Recognition of a Pasteurellaceae plasmid stabilization protein by an antibody Fv

The target is a plasmid stabilization protein from Pasteurellaceae, or possibly one domain of it: MAKPWVVTDKARKNIAKILDDVVEYTSHTETGIRLYNELVEKFNLIGMLPKCGKLRADQMGTREVFARSYRIVYQEFDDHIKILTVIHSRQFYPPRVKR

The site is mostly helical and is approached by this starting Fv: VH: QVQLQQSDAELVKPGASVKISCKASGYNFGVNIFHWAKQKPEQGLEWIGYILAQLELTKYNEKFKGKATLTADKSSSTAYMQLNSLTSEDSAVYFCKRVESDHWGQGTTLTVSS VL: DIQMTQSPASLSVSVGETVTITCRASENIKRYVAWYQQKQGKSPQLLVYAADKLVDGVPSRFSGSGSGTQYSLKINSLQSEDFGSYYCQHSSSFRLTFGGGTRLEIK

In silico complex, binder last:
């Protein structure tokens, strides 16, 4: 059975801003509704296949998948999935420090 | 077709809390935005806020921050609005509405009386 | 936030007259305007969306118009069932903004 998923407060704020920005840029609420659907579908997929995302080398126990150009970072727990952040794919997560 | 059924009228005392429900029937509850609005007698409509049900992502009109709390239950296709610290100024009809459509609930009358 | 200023607040008119209700936005809202009719004791009912598109089943005596910051709802040859309240509404970033409403009463 699929694991239920939850979003962190950080991820919730990320998603709210992304949806607001998409609607404002296109001047169409439908674009925001469509993106909301795609994000939810991807979270459901993660619940069904928790290991579908690529492991992140810089954060132990976290994985990532993409919906359009948006990176979804999540962590699998025994009884659920936690969506940690949703960011545009050109942003680092976490910010990288000097090499 | 989507239908929105709201909970029954409430008569409550000042200082109490109330939780109004809005049950969607029809297609896919979790892909829609539920709005809530307030209408006092002989007054216009005021937007309270919205919720994206699957994410429980909320936005509020500043006037209603602290007064209203929006939640949702994915499994029952039901959105909820809790109103806290009720006063006579909260006596109104409250509507739920799906985003950008004419799918409004029938309204829930709240009367706050000593 | 965008403000919607609706006028007039009320009108007293006779059956058969033509009525125009206006809504002014504080900024260009790109024709993202809806008009609702609300009968006493009932939920609002959508008449017009996208400034000038009539909902199926709404009588053709209703029409919407406007662009930029100025929008109007016109009711030609008013019928007895048209009395009630009317609201304009704009939405942006999922936030809703209602005009103050227009109460249309029998003269």
């Amino acid at each position: 059975m699929a694991k239920p998923w939850v979003v962190t407060d950080k991820a919730r704020k990320n998603i709210a801003k992304i949806l607001d920005d998409v609607v404002e840029y296109t001047s169409h609420t439908e674009t925001g509704i469509r993106l909301y659907n795609e994000l939810v579908e991807k979270f459901n997929l993660i619940g069904m296949l928790p290991k579908c995302g690529k492991l992140r080398a810089d954060q132990m126990g976290t994985r990532e998948v993409f919906a359009r150009s948006y990176r979804i970072v999540y962590q699998e727990f025994d009884d659920h999935i936690k969506i940690l952040t949703v960011i545009h794919s050109r942003q680092f997560y976490p910010p990288r420090v000097k090499r | 077709q989507v239908q929105l059924q709201q909970s029954d009228a409430e008569l409550v005392k000042p200082g109490a809390s109330v939780k109004i429900s809005c049950k969607a029937s029809g297609y896919n509850f979790g892909v829609n935005i539920f709005h809530w609005a307030k209408q006092k007698p002989e007054q216009g409509l005021e937007w309270i806020g919205y919720i994206l049900a699957q994410l429980e992502l909320t936005k509020y009109n500043e006037k209603f921050k602290g007064k209203a709390t929006l939640t949702a239950d994915k499994s029952s296709s039901t959105a909820y609005m809790q109103l806290n610290s009720l006063t006579s100024e909260d006596s109104a009809v409250y509507f739920c509405k799906r985003v950008e459509s004419d799918h409004w609930g029938q309204g829930t009358t709240l009367t706050v009386s000593s | 936030d965008i403000q919607m200023t609706q006028s007039p607040a009320s009108l007293s008119v006779s059956v058969g007259e033509t009525v125009t209700i206006t809504c002014r936005a504080s900024e260009n809202i790109k024709r993202y305007v809806a008009w609702y009719q609300q009968k006493q004791g009932k939920s609002p009912q959508l008449l017009v969306y996208a400034a000038d598109k009539l909902v199926d089943g709404v009588p053709s005596r209703f029409s919407g118009s406007g662009s930029g910051t100025q929008y109007s709802l016109k009711i030609n040859s008013l019928q007895s069932e048209d009395f009630g309240s009317y609201y304009c509404q704009h939405s942006s970033s999922f936030r809703l903004t209602f005009g103050g409403g227009t109460r249309l009463e029998i003269k």

Binder residues carry the prefix H: (heavy) or L: (light), and target residues carry none. Numbering is sequential along each chain. CDR-H2 initially meets a largely hydrophobic patch around Trp5, Ile15 and Tyr36, CDR-H3 rests on Ile33, and the light chain covers Val23, Thr29, Gly32 and the loop at Ser27 and His28. All structures and outcomes here are computed estimates, not measurements. Each candidate is made from, and compared with, the best design so far, called the reference.

1. Computed against the reference, L:p.Phe94Tyr is negative for binding. In CDR-L3, phenylalanine lies against Leu19, Val23, Thr29 and Gly32. Tyrosine leaves Leu19 and hydrogen-bonds to the backbone of Thr29, Gly32 and Ile33. These bonds may not repay the cost of removing water from its hydroxyl.

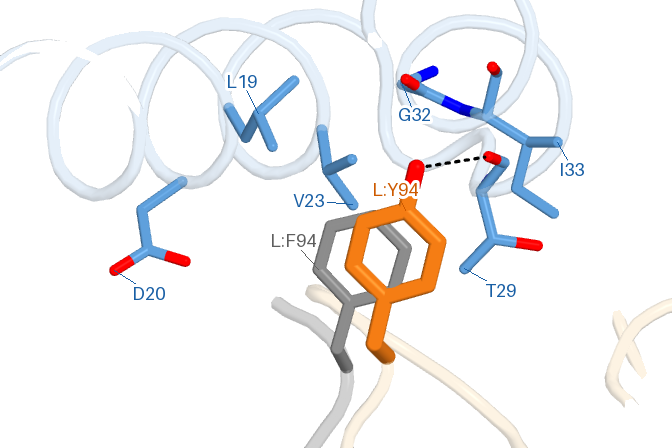
L:p.Phe94Tyr near Val23, Thr29 and Gly32, with the old side chain gray, the new one orange and target residues blue. The close-ups each come from a single predicted structure, whose polar contacts are dashed; the text goes by what most predictions agree on, which may be fewer bonds.

2. Should H:p.Leu55Trp be adopted, the target is expected to be held far more weakly. This CDR-H2 leucine sits among Trp5, Ile15, Tyr36 and Phe43, its backbone hydrogen-bonded to Arg12. The candidate cannot be placed reliably, so crowding by the large indole is only an inference.

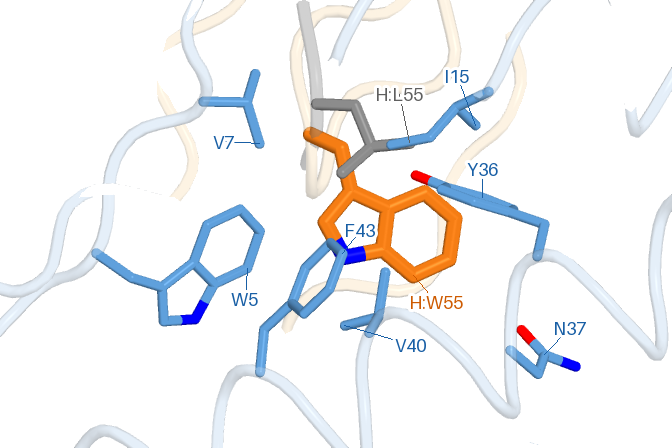
H:p.Leu55Trp, laid onto the reference pose, near Trp5, Ile15 and Tyr36.

3. In simulations of the complex, L:p.Tyr32Arg binds about as favorably as the reference. The CDR-L1 tyrosine covers Ser27 and His28 and hydrogen-bonds to the Ser27 backbone. Arginine still touches Ser27 and forms a salt bridge with Glu24, apparently an even exchange. Tyrosine stays.

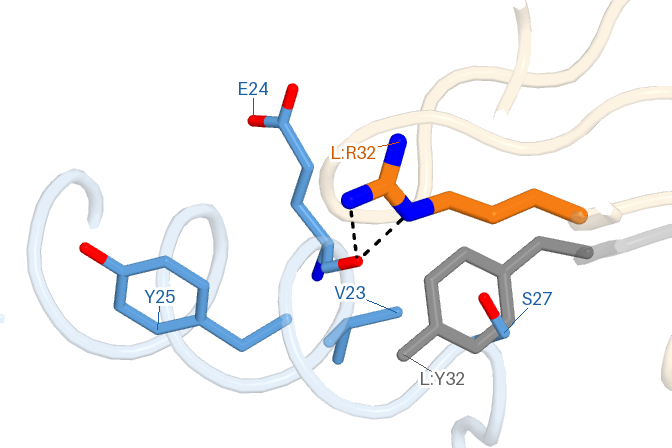
L:p.Tyr32Arg near Glu24 and Ser27, with the reference laid onto the new pose.

4. L:p.Tyr32Phe, within CDR-L1, has a neutral predicted influence and is not kept. The ring still covers Ser27 and His28, while the hydrogen bond disappears with the hydroxyl, suggesting that this bond contributes little.

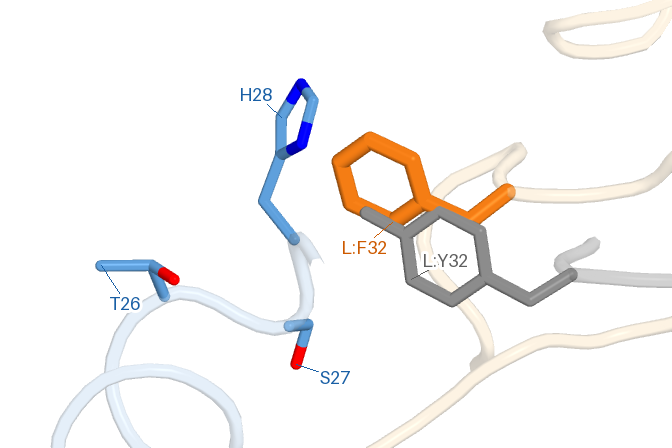
L:p.Tyr32Phe beside Ser27 and His28.

5. For H:p.Val99His, the prediction is favorable. Valine in CDR-H3 contacts only Ile33, whereas histidine also lies against Thr29 and hydrogen-bonds to it. An imidazole, offering both a flat face and polar nitrogens, plausibly suits this pairing of isoleucine and threonine. L:Phe94 also gains contact with Ile33, and L:Lys30 with Ser27. This candidate becomes the reference.

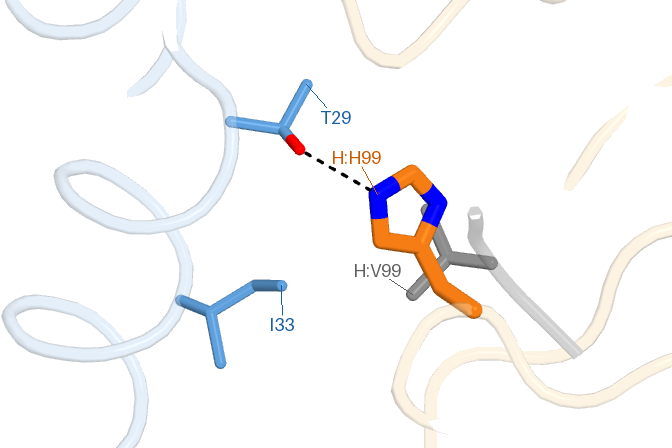
H:p.Val99His beside Thr29 and Ile33.

6. The computed effect of L:p.Tyr32Ile + L:p.Ser93Leu is negative. Isoleucine keeps tyrosine's contact with Ser27 but not His28. Leucine meets Asp20, Val23 and Glu24, where serine only grazes the target, and H:His99 loses its hydrogen bond to Thr29. That loss, or hydrocarbon placed against two carboxylates, could be responsible, but neither mutation is tested alone.

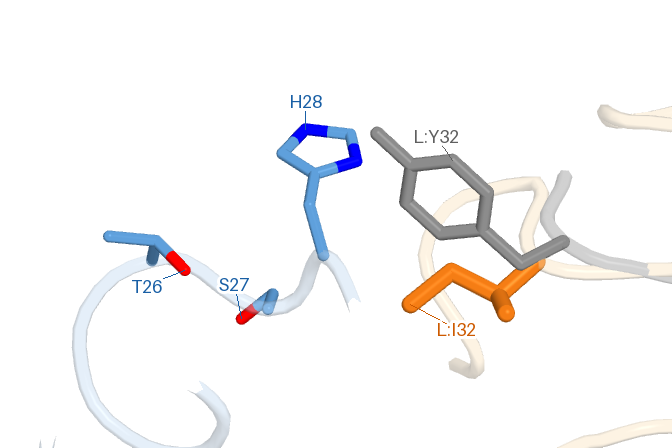
L:p.Tyr32Ile near Thr26, Ser27 and His28.

7. With H:p.Leu55Phe + L:p.Ser91Leu, the target is predicted to be held much more weakly. Phenylalanine adds Val40 and Phe43 to leucine's contacts, and L:Leu91 turns a glancing approach to Thr29 into packing. The added contacts do not explain the result, although either larger side chain might strain the fit.

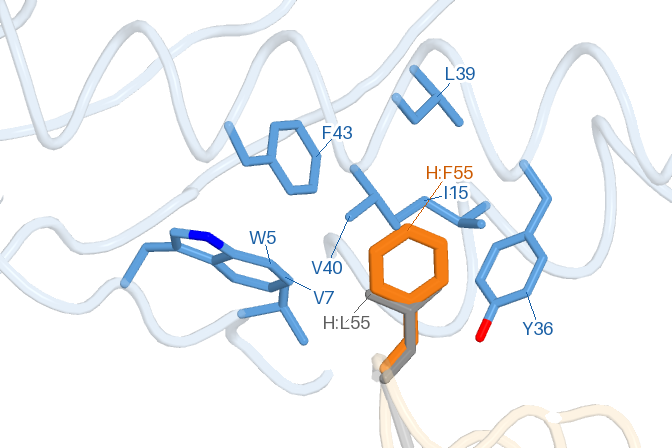
H:p.Leu55Phe among Trp5, Tyr36, Val40 and Phe43.

8. In the modelled complex, H:p.Leu55Ser + H:p.His99Phe binds far less favorably than the reference. No dependable pose emerges. Serine would offer little to Trp5, Ile15 and Tyr36, and phenylalanine cannot reproduce histidine's hydrogen bond to Thr29, so either could contribute.

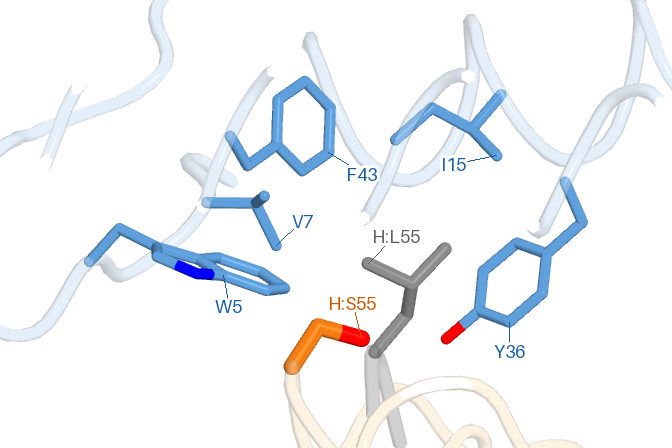
H:p.Leu55Ser with Trp5, Ile15 and Tyr36.

9. H:p.Leu55Val + L:p.Ser92Lys, within CDR-H2 and CDR-L3, is predicted to favor binding. Valine exchanges Ile15 for Val7 while retaining Trp5, Tyr36 and the backbone bond to Arg12. Lysine rests against Ser27, which serine only skims. A compact branched residue may fit the hydrophobic patch better, or lysine's reach may help; their shares are unknown. Both enter the reference.

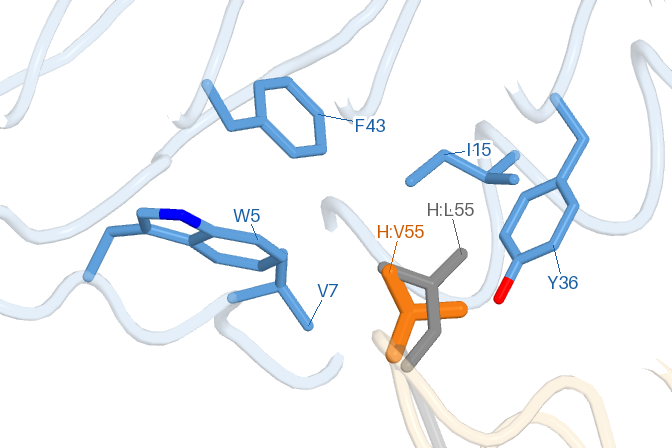
H:p.Leu55Val among Trp5, Val7, Ile15 and Tyr36.

10. For H:p.Val31Leu, essentially no effect is predicted. Valine in CDR-H1 brushes Ile33 and Asn37, while the longer leucine settles against Asn37 and Val40. The extra packing brings no evident return, and valine stays.

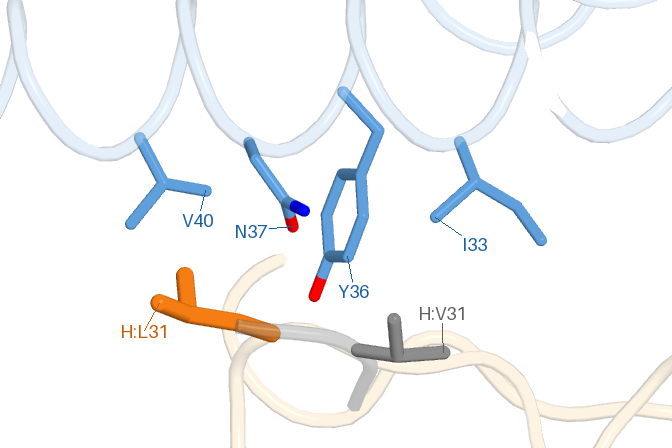
H:p.Val31Leu near Asn37 and Val40.

11. Computed against the reference, H:p.Tyr50Val + H:p.Leu57Ser is negative for binding. Valine gives up tyrosine's marginal contact with Asp20. Leucine lies across Arg12, Ile15 and Ala16, whereas serine scarcely reaches Arg12 and Ala16. Lost nonpolar cover on this helix is a plausible cause, though the tyrosine may also support CDR-H2.

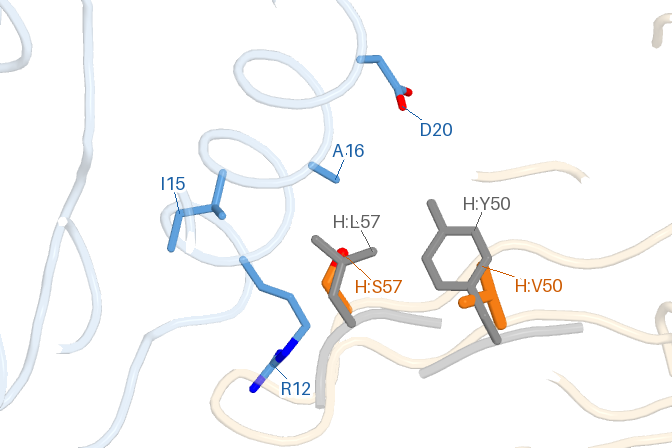
H:p.Tyr50Val + H:p.Leu57Ser near Arg12, Ile15, Ala16 and Asp20.

12. Should H:p.Glu56Trp + L:p.Phe94Thr be adopted, a far weaker hold is expected. Either residue at H:56 only grazes Arg12. Threonine, however, forfeits the ring's packing against Val23, Thr29, Gly32 and Ile33, making it the likelier cause. The H:His99 bond to Thr29 and the packing of H:Gln54 against Tyr36 also disappear.

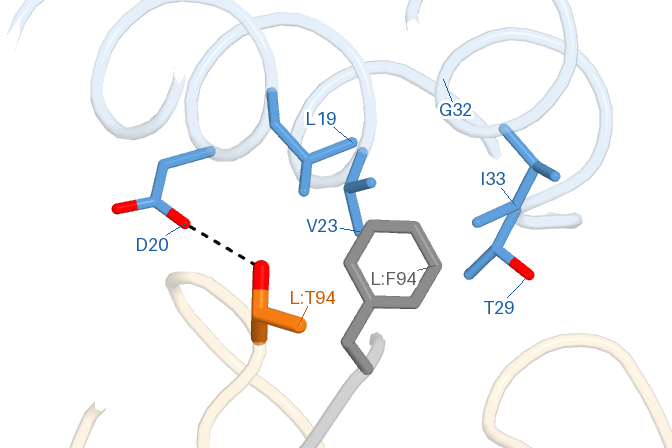
L:p.Phe94Thr with Leu19, Val23, Thr29 and Ile33.

13. In simulations, H:p.Gln54Ala + H:p.Glu100Asp binds about as well as the reference, which stands. Alanine stops packing against Tyr36 but keeps the backbone bond to it and the Val40 contact. In CDR-H3, aspartate loses a hydrogen bond to Thr29 but also avoids the like charge of Glu30, effects that may cancel.

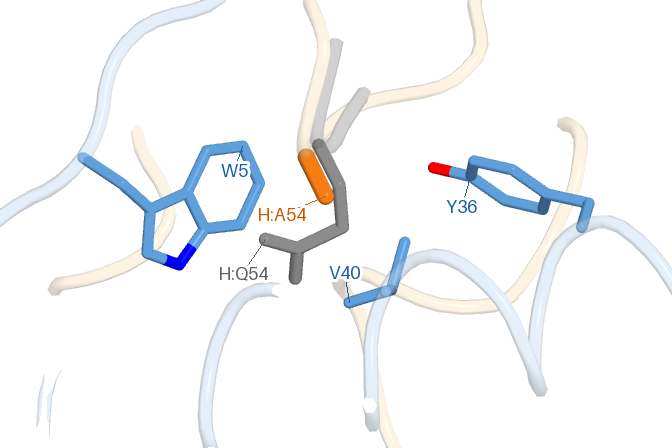
H:p.Gln54Ala near Trp5, Tyr36 and Val40.

14. H:p.Tyr50Asn + H:p.Val55Trp, within CDR-H2, strongly disfavors predicted binding. Asparagine loses the faint Asp20 contact, and tryptophan trades Val7 for Ile15, Val40 and Phe43. Since tryptophan alone fares very poorly in candidate 2, excess bulk at H:55 is the probable cause, despite its wider reach.

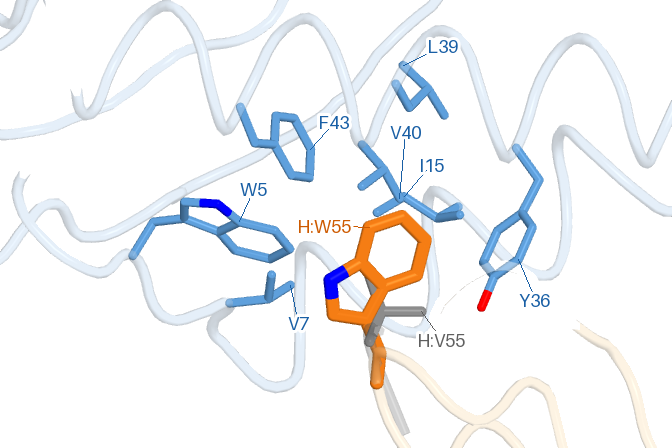
H:p.Val55Trp among Trp5, Val7, Tyr36 and Phe43.

15. For L:p.Tyr32Leu, the prediction is essentially no effect, and the reference is unchanged. Leucine touches Ser27 but loses His28 and the hydrogen bond to the Ser27 backbone. An aromatic ring appears dispensable here.

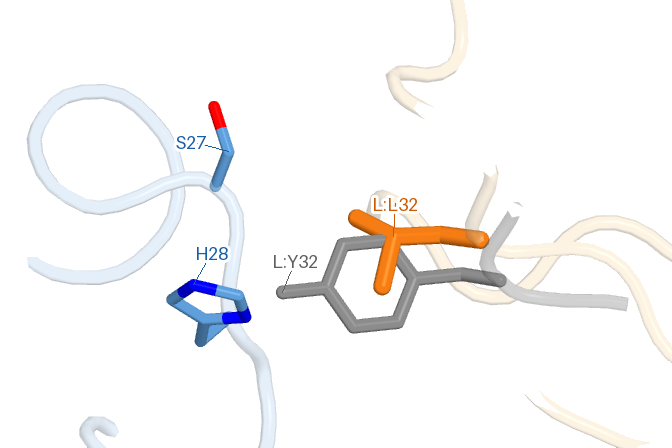
L:p.Tyr32Leu beside Ser27 and His28.

16. The computed effect of H:p.Gln54Gly + L:p.Tyr32Gln is positive. Glycine gives up packing against Tyr36 and Val40 but preserves the backbone bond to Tyr36. L:Gln32 replaces tyrosine's contacts with a hydrogen bond to His28. Elsewhere, H:Val31 reaches Val40, H:Ile33 leaves the target's Ile33, and H:Glu100 loses both its Thr29 bond and its proximity to Glu30. Glycine may relax CDR-H2, or the new hydrogen bond may help, but neither mutation is isolated. Both enter the reference.

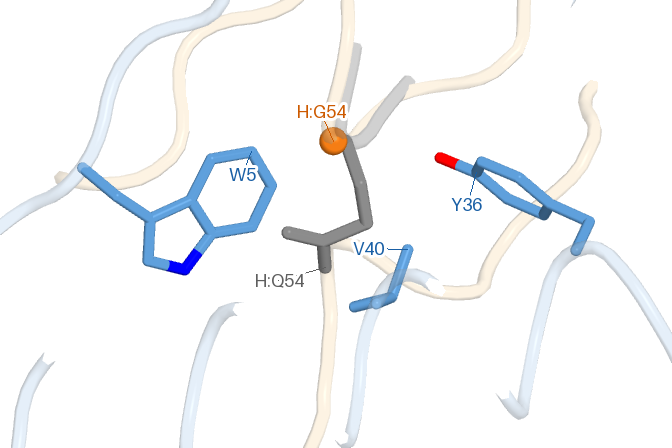
H:p.Gln54Gly near Trp5, Tyr36 and Val40.

17. With H:p.Val31Ser + H:p.Leu57Val, the target is expected to be held about equally tightly. Serine only skims Asn37 and Val40, against which H:Val31 packs, and H:Val57 keeps Arg12 but loses Ile15 and Ala16. The contacts do not explain this tolerance. Neither mutation is kept.

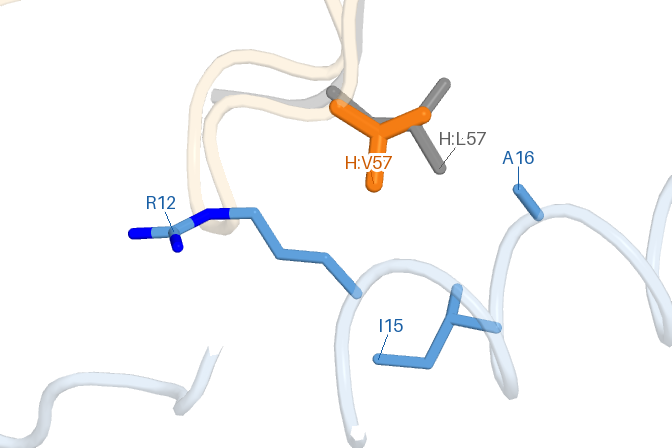
H:p.Leu57Val beside Arg12, Ile15 and Ala16.

18. In the modelled complex, L:p.Phe94Tyr binds less favorably than the current reference. Tyrosine retains phenylalanine's contacts and adds Leu19, and hydrogen bonds form from H:Lys74 to the Trp5 backbone and from L:Lys30 to Ser27. However, H:His99 leaves Thr29 and L:Lys92 leaves Ser27. As in candidate 1, the hydroxyl seems hard to accommodate, and phenylalanine stays.

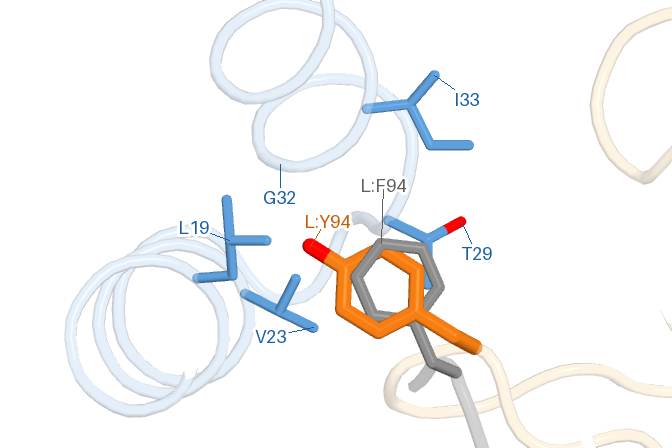
L:p.Phe94Tyr among Leu19, Val23, Thr29 and Ile33.

Candidate 16 is the best design, with a confidently modelled interface and far better predicted binding than the start. It carries H:p.Gln54Gly + H:p.Leu55Val + H:p.Val99His + L:p.Tyr32Gln + L:p.Ser92Lys.

Its sequence is: VH: QVQLQQSDAELVKPGASVKISCKASGYNFGVNIFHWAKQKPEQGLEWIGYILAGVELTKYNEKFKGKATLTADKSSSTAYMQLNSLTSEDSAVYFCKRHESDHWGQGTTLTVSS VL: DIQMTQSPASLSVSVGETVTITCRASENIKRQVAWYQQKQGKSPQLLVYAADKLVDGVPSRFSGSGSGTQYSLKINSLQSEDFGSYYCQHSKSFRLTFGGGTRLEIK

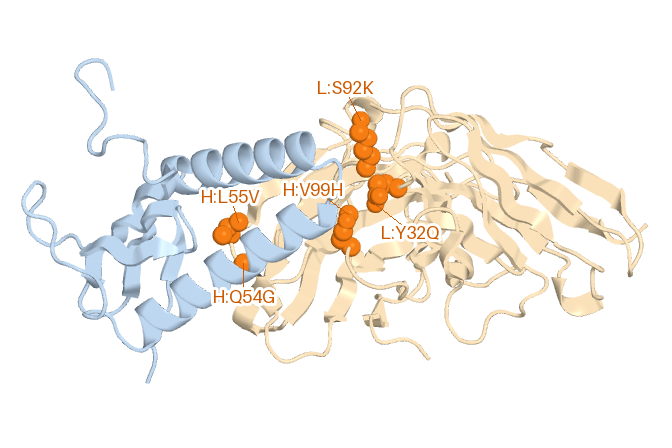
The final complex, with the target pale blue, the binder pale orange and side chains that differ from the start as orange spheres.

The predictions favor a compact aliphatic residue at H:55 against Trp5, Val7 and Tyr36, phenylalanine at L:94 over Val23, Thr29, Gly32 and Ile33, and histidine at H:99 bonded to Thr29. Tyr36 is further held by H:Ile33, H:Leu52 and the backbones of H:Gly30 and H:54, which needs no side chain. H:57 appears to prefer a nonpolar residue. H:31 and L:32 are permissive, and glutamine at L:32 and lysine at L:92 are each favored only as part of a pair.

The predictions disfavor tyrosine at L:94 and tryptophan at H:55. On evidence from paired mutations, they also argue against phenylalanine or serine at H:55 and threonine at L:94. On this target, side chains of the appropriate size and polarity appear to matter more than additional contacts.